User: The target is a D-isomer specific 2-hydroxyacid dehydrogenase catalytic domain-containing protein from Pseudomonadota.

Target sequence: MSAKERVVFLDRATFTADDLPIPRFEHNWSEYPDTEAADIVPRLFWATTAITHACPIDAETIGQLHKLTRIVVTGPAKIDVEACAARGIVLQPLATSNGSGQALVSLLEAMVEAASSGAQS

Starting nanobody, numbered sequentially: EVQLLESGGGLVQPGGSLRLSCAASGFTVSDHYMSWVRQAPGKGPEWVSGIDAEDGETYYADSVKGRFTISRDNSKNTLYLQMNSLRAEDTAVYYCAKDEDDYNGRDIADYRGQGTLVTVSS

Structure prediction before any mutation:
Amino acid sequence: MSAKERVVFLDRATFTADDLPIPRFEHNWSEYPDTEAADIVPRLFWATTAITHACPIDAETIGQLHKLTRIVVTGPAKIDVEACAARGIVLQPLATSNGSGQALVSLLEAMVEAASSGAQS
Amino acid sequence: EVQLLESGGGLVQPGGSLRLSCAASGFTVSDHYMSWVRQAPGKGPEWVSGIDAEDGETYYADSVKGRFTISRDNSKNTLYLQMNSLRAEDTAVYYCAKDEDDYNGRDIADYRGQGTLVTVSS
Repeated sequence: MSAKERVVFLDRATFTADDLPIPRFEHNWSEYPDTEAADIVPRLFWATTAITHACPIDAETIGQLHKLTRIVVTGPAKIDVEACAARGIVLQPLATSNGSGQALVSLLEAMVEAASSGAQS
Repeated sequence: EVQLLESGGGLVQPGGSLRLSCAASGFTVSDHYMSWVRQAPGKGPEWVSGIDAEDGETYYADSVKGRFTISRDNSKNTLYLQMNSLRAEDTAVYYCAKDEDDYNGRDIADYRGQGTLVTVSS
């Protein structure tokens, strides 16, 4: 049985050095210190959840992705909101980053829980 | 230890064909999402093709659809890319890539081999 969530953090080095807690949902977790624009599609192709601080996710990128269901934005990354809406991708900013890994993981857990209960509209 | 070794590249004329191989060790190819990525001179990486571990469904970039076929041979633990109707624009170093490990992996991993050069020139 494969993992239910495939989480990819495109630019983990932009988040604080604090350890991130292990999420309590079934997952695969990949993280990269940073991601060049050309690496975004290859690295997100199999992801169900993307986390980005500054790496942009434009409509062309979204059009090439088949598995993505949510994007968590921790910084100024430019995300094509209309493309997300058209594909049913939930776009969620992390409120004011304070370097807390727990806040990020709690948000992810809440988003996964909401999706599993059928609360998405 | 995960290792990926690409081979099969070379010089070919436009319209020609090549088959690339990616011999894998340290993991079972059929258990993982696998991709081919290419990098043309002076450009960044471009995703080319992928195969879904769970259902074996294949995916292709629009630029290669109908010309390239991804496949795998479990008895040899090897991923393939059959490239037909090659064009000058296909000139690149081709890499196979393995998705990140299933473990709770805070590992920083970009599993690609050394690549194999494909040159399409008249």

Reply: All structures and outcomes here are computed predictions, not measurements, and real binding may differ.

User: D102I+I108K changes the binder's CDR3, where Asp102's backbone hydrogen-bonds to target Asn28 and Ile108 rests against target Glu31 and Pro33. Does this mutant gain or lose affinity compared with the starting baseline?

Reply: It is predicted to lose affinity, so the baseline stays. No reliable binding pose emerges, leaving no contacts to show which replacement is responsible.

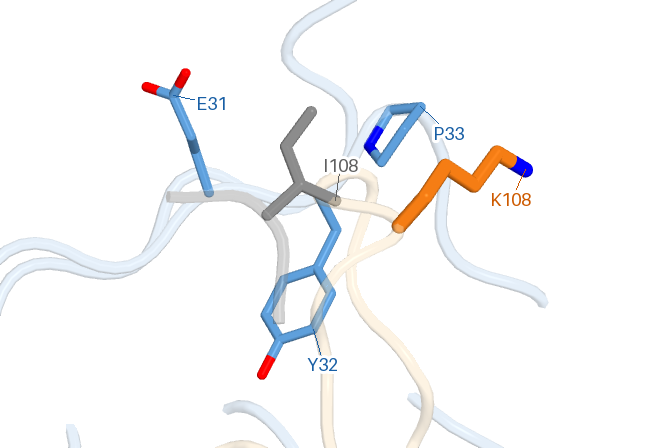
I108K overlaid on the baseline pose near target Glu31, Tyr32 and Pro33, with the old side chain gray, the new one orange and target residues blue. These views use one predicted model apiece and draw its polar contacts as dashes; the description keeps to bonds found in a majority of the models.

User: Y59R+D102S alters binder Asp102 again, plus CDR2's Tyr59, which lies against target Phe45, Trp46 and His66. True or false: this mutant would outperform the baseline.

Reply: False, it is expected to bind far worse, and its placement is uncertain. Arginine may suit that aromatic patch poorly, though its effect is not isolated.

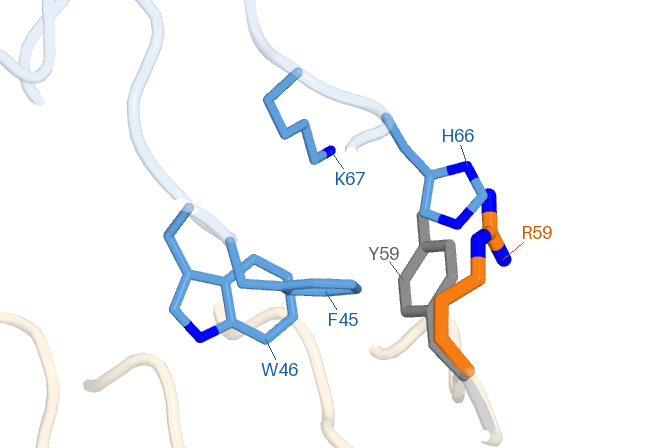
Y59R overlaid on the baseline pose beside target Phe45, Trp46, His66 and Lys67.

User: Is D102E+Y103L deleterious to binding? Binder Asp102 has its backbone bond to target Asn28, which binder Tyr103 only grazes.

Reply: No, it is predicted to be advantageous and becomes the baseline. Glu102 keeps the bond, and Leu103 meets target Glu26. Binder Asn104 gains hydrogen bonds to target His27 and binder Tyr33 reaches target Ser2, while some contacts with target Glu31 and Tyr32 go. The pair may seat CDR3 better along the target's backbone.

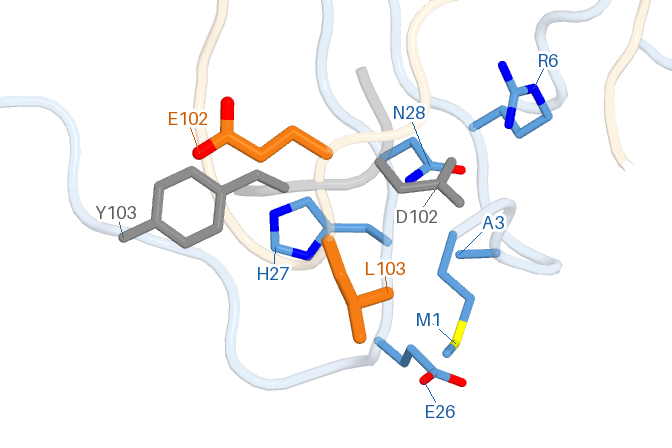
D102E+Y103L with target Glu26, His27 and Asn28.

User: D101E+L103D replaces binder Asp101, whose backbone bonds to target Met1 and Asn28, and Leu103, which touches target Glu26. Does it disrupt association?

Reply: Yes, modelled association weakens. Glu101 forms salt bridges with target Lys4 and Arg6, and Asp103 with that same lysine, but hydrogen bonds to target Arg6 and His27 are lost elsewhere. The new charge pairs may not repay a disturbed loop fit.

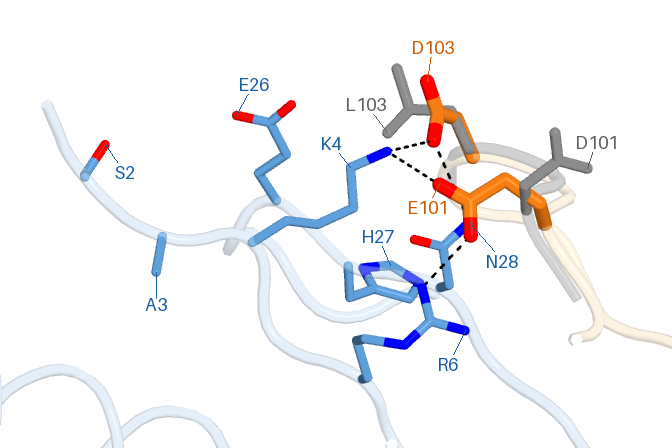
D101E+L103D with target Lys4, Arg6, Glu26 and Asn28.

User: In D52T+R106Q, the old CDR2 residue Asp52 touches target Trp46 and salt-bridges target Lys67. CDR3's Arg106 bonds to the target backbone at Leu20 and Pro21 and lies against target Leu20, Ile22 and Trp29. Tell me whether affinity falls or rises.

Reply: Predicted affinity falls sharply, with no dependable pose. Both replacements remove a charge from a well-connected residue, so either could be responsible.

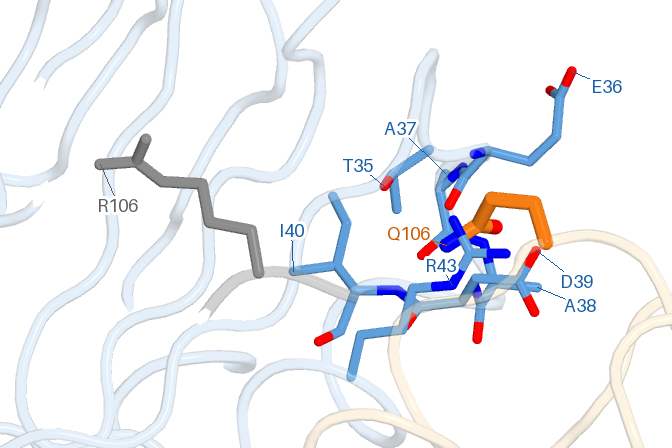
R106Q overlaid on the baseline pose, with target Glu36, Asp39 and Arg43.

User: H32A+N104S changes CDR1's His32, which skims target Ser2, and CDR3's Asn104, which hydrogen-bonds to both backbone and side chain of target His27. Explain whether it gains or loses affinity.

Reply: It loses affinity in the prediction. Ala32 has no consistent partner, Ser104 hardly reaches target His27, and binder Asp107 loses its backbone pairing with target Trp29. Serine may be too short to hold this stretch in place.

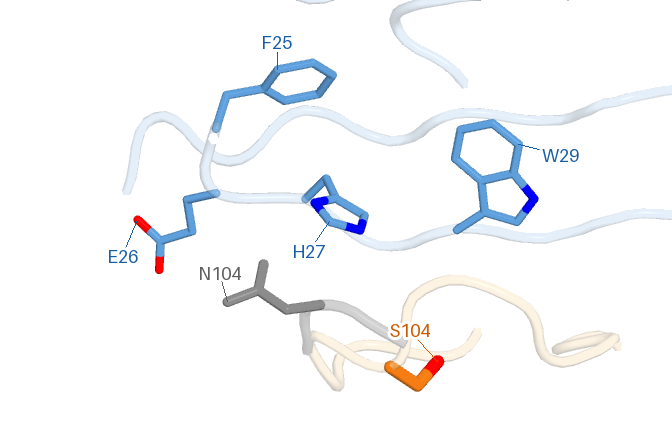
N104S with target Phe25, Glu26, His27 and Trp29.

User: For M34Y+G50F+E102L+G105W, binder Met34 and Gly50 lightly touch target Trp46, Glu102's backbone bonds to target Asn28, and Gly105 brushes target His27 and Trp29. True or false: the mutant would bind better than the baseline.

Reply: False, it is predicted to underperform badly and cannot be placed reliably. Large rings replacing glycines could crowd the interface or strain the nanobody, but no single replacement can be blamed.

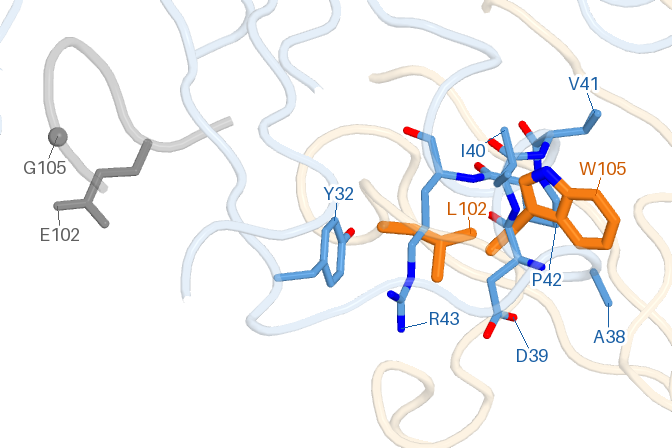
E102L+G105W overlaid on the baseline pose, with target Tyr32, Asp39, Pro42 and Arg43.

User: Is G50I+R106H deleterious? Binder Gly50 sits at the edge of target Trp46, and binder Arg106 holds the target's Leu20 to Ile22 loop and Trp29.

Reply: Yes, it is computed to be highly deleterious, with no trustworthy pose. Isoleucine may not fit where glycine does, and histidine lacks arginine's reach toward backbone carbonyls.

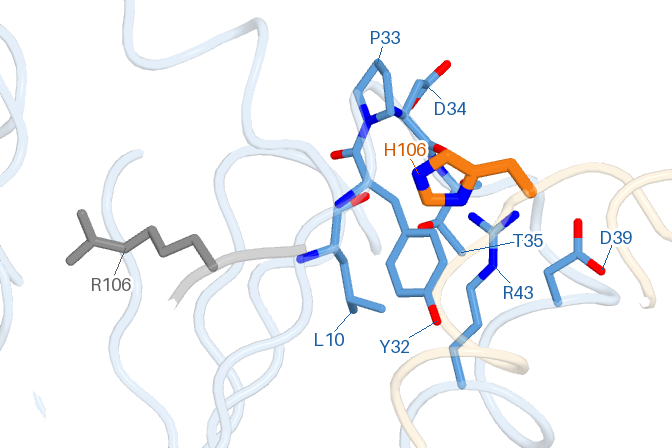
R106H overlaid on the baseline pose, with target Tyr32, Pro33, Asp34 and Arg43.

User: E100N+G105V changes CDR3's Glu100, which touches target Ser30 and bonds through its backbone to target Arg6, and Gly105, loosely beside target His27 and Trp29. Does it disrupt association?

Reply: No, predicted association improves, making this the baseline. Asn100 keeps the backbone bond and adds hydrogen bonds to target Ser30 and the backbone of target Trp29. Val105 still makes little contact. The added bonds are a plausible cause, though valine could also stiffen the loop.

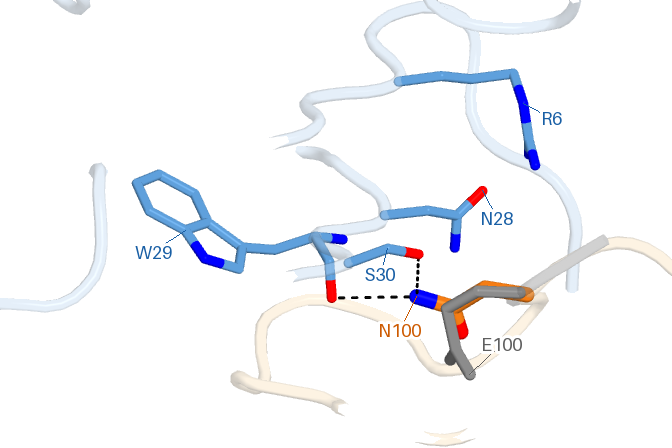
E100N with target Arg6, Asn28, Trp29 and Ser30.

User: D52G+N104Q+V105Y+R106V replaces binder Asp52, paired with target Lys67; Asn104, bonded to target His27; Val105, just touching that histidine; and Arg106, bonded to target Leu20 and Pro21. Is affinity lost or gained?

Reply: A large loss is predicted, and the pose is unresolved. Changing several polar anchors together probably removes too much support.

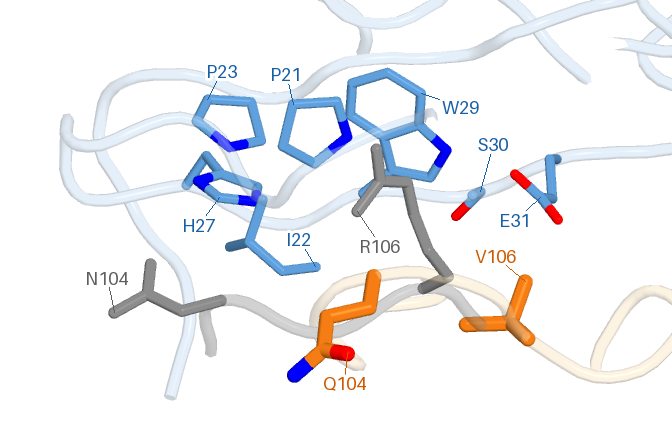
N104Q+R106V overlaid on the baseline pose, with target Pro21, Ile22, His27 and Trp29.

User: Y33A+D52S shrinks CDR1's Tyr33, which contacts target Ser2, Arg6 and Trp46, and binder Asp52, which contacts target Trp46 and Lys67. Explain whether affinity rises or falls.

Reply: Computed affinity falls steeply. Both smaller residues still touch target Trp46, but the ring's other contacts and the salt bridge disappear. A new hydrogen bond from binder Tyr59 to target Lys67, among other gains, apparently cannot compensate.

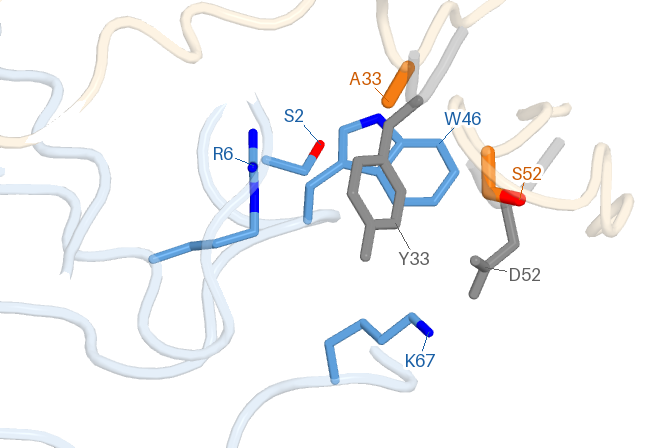
Y33A+D52S with target Ser2, Arg6, Trp46 and Lys67.

User: I108E changes binder Ile108, which leans on target Glu31. True or false: this mutant would outperform the baseline.

Reply: True, it is predicted to bind better and is carried forward. Glu108 still lies against target Glu31, bringing two negative charges close. That is normally unfavorable, so the contacts do not explain the gain.

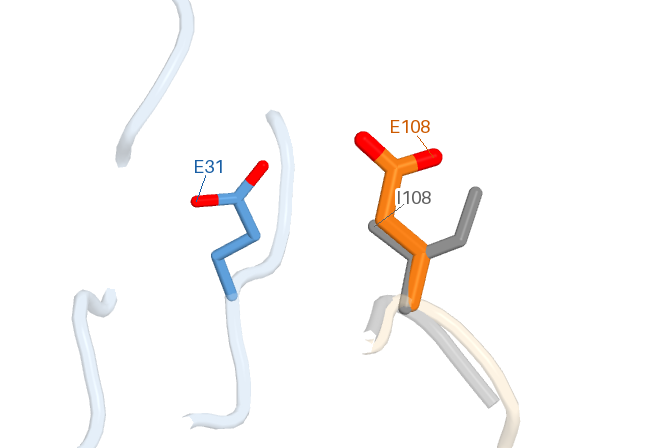
I108E with target Glu31.

User: Is E102T+D107G deleterious? Binder Glu102's backbone bonds to target Asn28, and binder Asp107 pairs backbone to backbone with target Trp29 and Glu31.

Reply: Yes, it is deleterious to predicted binding. Thr102 keeps its bond, but Gly107 retains only faint contact with its partners. Glycine can make the same backbone bonds, so their loss may reflect how this particular loop sequence settles.

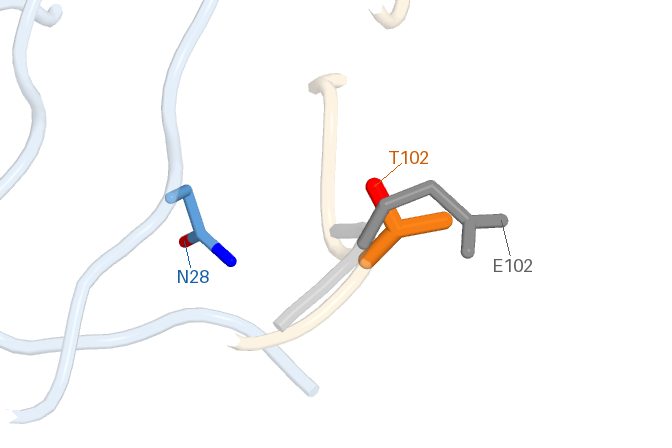
E102T with target Asn28.

User: For A53P+E108K+A109G+D110M, binder Ala53 and Ala109 have no stable target contact, Glu108 adjoins target Glu31, and Asp110 grazes target Tyr32. Does the combination disrupt association?

Reply: No, it is expected to promote association and becomes the baseline. Met110 settles against target Pro42 and Arg43, and its backbone bonds to target Tyr32. Lys108 and Gly109 touch the target lightly, Pro53 makes no lasting contact, and binder Tyr59 gains a hydrogen bond to target Lys67. Methionine's nonpolar packing and relief of charge repulsion may both contribute.

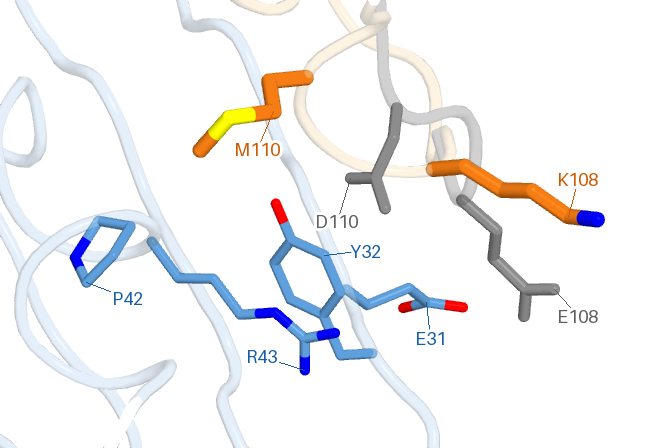
E108K+D110M with target Glu31, Tyr32, Pro42 and Arg43.

User: E102S+D107G revisits binder Glu102 and Asp107, whose backbones still bond to target Asn28, Trp29 and Glu31. Tell me whether it loses or gains affinity.

Reply: Neither; predicted affinity is about the same, and the baseline stays. Ser102 and Gly107 preserve those bonds, suggesting that in this setting the backbone matters more than the side chains.

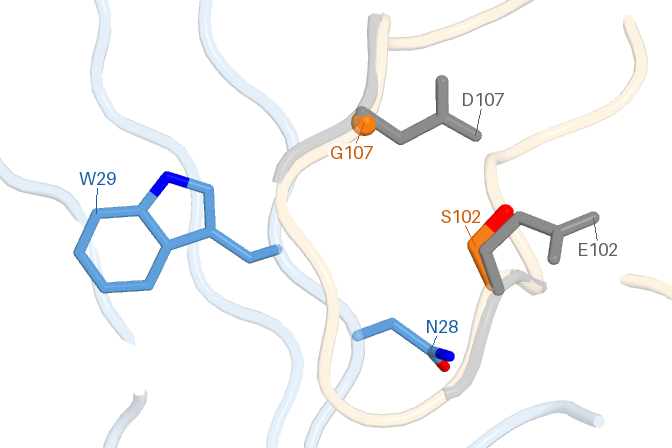
E102S+D107G with target Asn28 and Trp29.

User: G50D+R106N replaces binder Gly50, scarcely touching target Trp46, and Arg106, which spans the target's Leu20 to Ile22 loop, Trp29 and Glu31. Does it gain or lose affinity?

Reply: It is predicted to lose a great deal, with no convincing pose. Aspartate may put a charge into a tight space, and asparagine is probably too short to stand in for arginine.

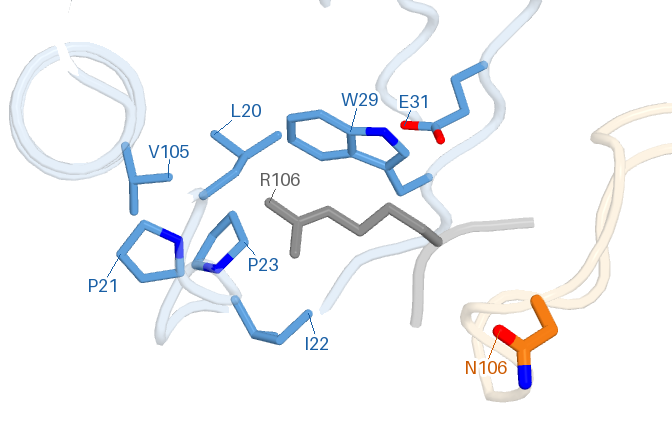
R106N overlaid on the baseline pose, with target Leu20, Pro21, Ile22 and Trp29.

User: In D31S+D52L+Y59F+L103K, binder Asp31 skims target Ser2, Asp52 and Tyr59 both engage target Trp46 and Lys67, and Leu103 touches target Met1 and Glu26. True or false: the mutant would outperform the baseline.

Reply: False, its modelled binding is far worse. Ser31 remains peripheral, and Lys103 gains a salt bridge to target Glu26. Leu52 and Phe59 still sit against target Trp46, but neither side chain can bond to target Lys67. Leaving that charge without its partners is a likely cost.

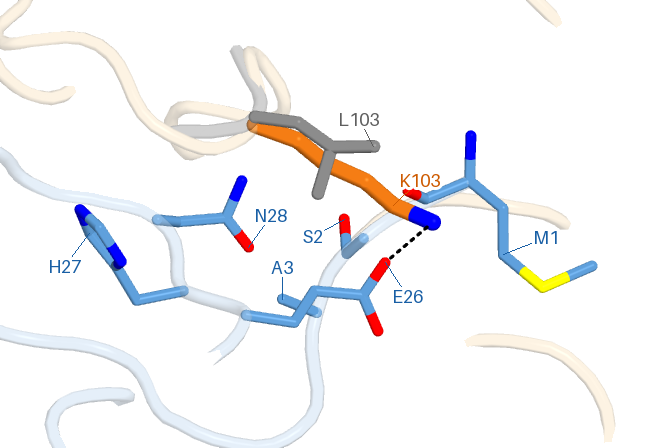
L103K with target Met1, Glu26 and His27.

User: Which design is best overall, and what does this target want from a binder?

Reply: The best carries A53P+E100N+D102E+Y103L+G105V+I108K+A109G+D110M. It is predicted to bind far better than the start, with a confidently modelled interface.

Its sequence: EVQLLESGGGLVQPGGSLRLSCAASGFTVSDHYMSWVRQAPGKGPEWVSGIDPEDGETYYADSVKGRFTISRDNSKNTLYLQMNSLRAEDTAVYYCAKDNDELNVRDKGMYRGQGTLVTVSS

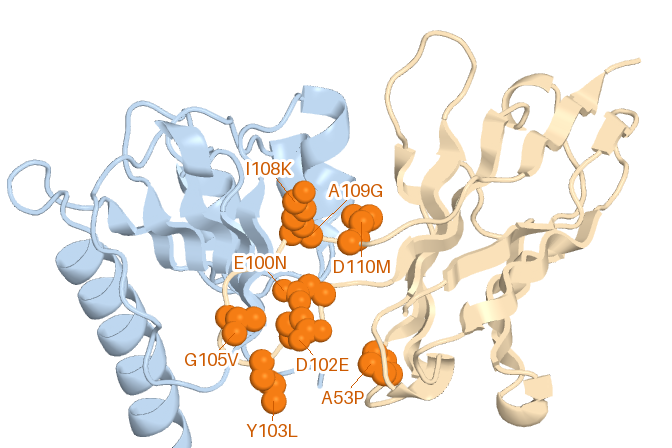
The whole final complex, with the target pale blue, the binder pale orange and side chains that differ from the start as orange spheres.

The predictions favor aromatic packing around target Phe45 and Trp46, supplied by binder Tyr33, Trp47 and Tyr59, with binder Asp52 and the Tyr59 hydroxyl partnering target Lys67. Binder Ser35 bonds to target Trp46 and binder Asp99 salt-bridges target Arg6, though neither is tested by replacement.

They also favor a CDR3 that hydrogen-bonds along target His27 to Tyr32, using asparagines at binder positions 100 and 104 and the backbone at 102 and 107. A long, hydrogen-donating arginine at 106 reaches the backbone of target Leu20 and Pro21, and a nonpolar methionine at 110 appears to suit the target helix at Pro42 and Arg43.

They disfavor enlarging binder Gly50 or replacing binder Tyr33, Asp52, Tyr59 or Arg106. Every such mutant fares far worse, although each carries other replacements too. Extra salt bridges are not favored when they come at the expense of these anchors or the loop's hydrogen bonds.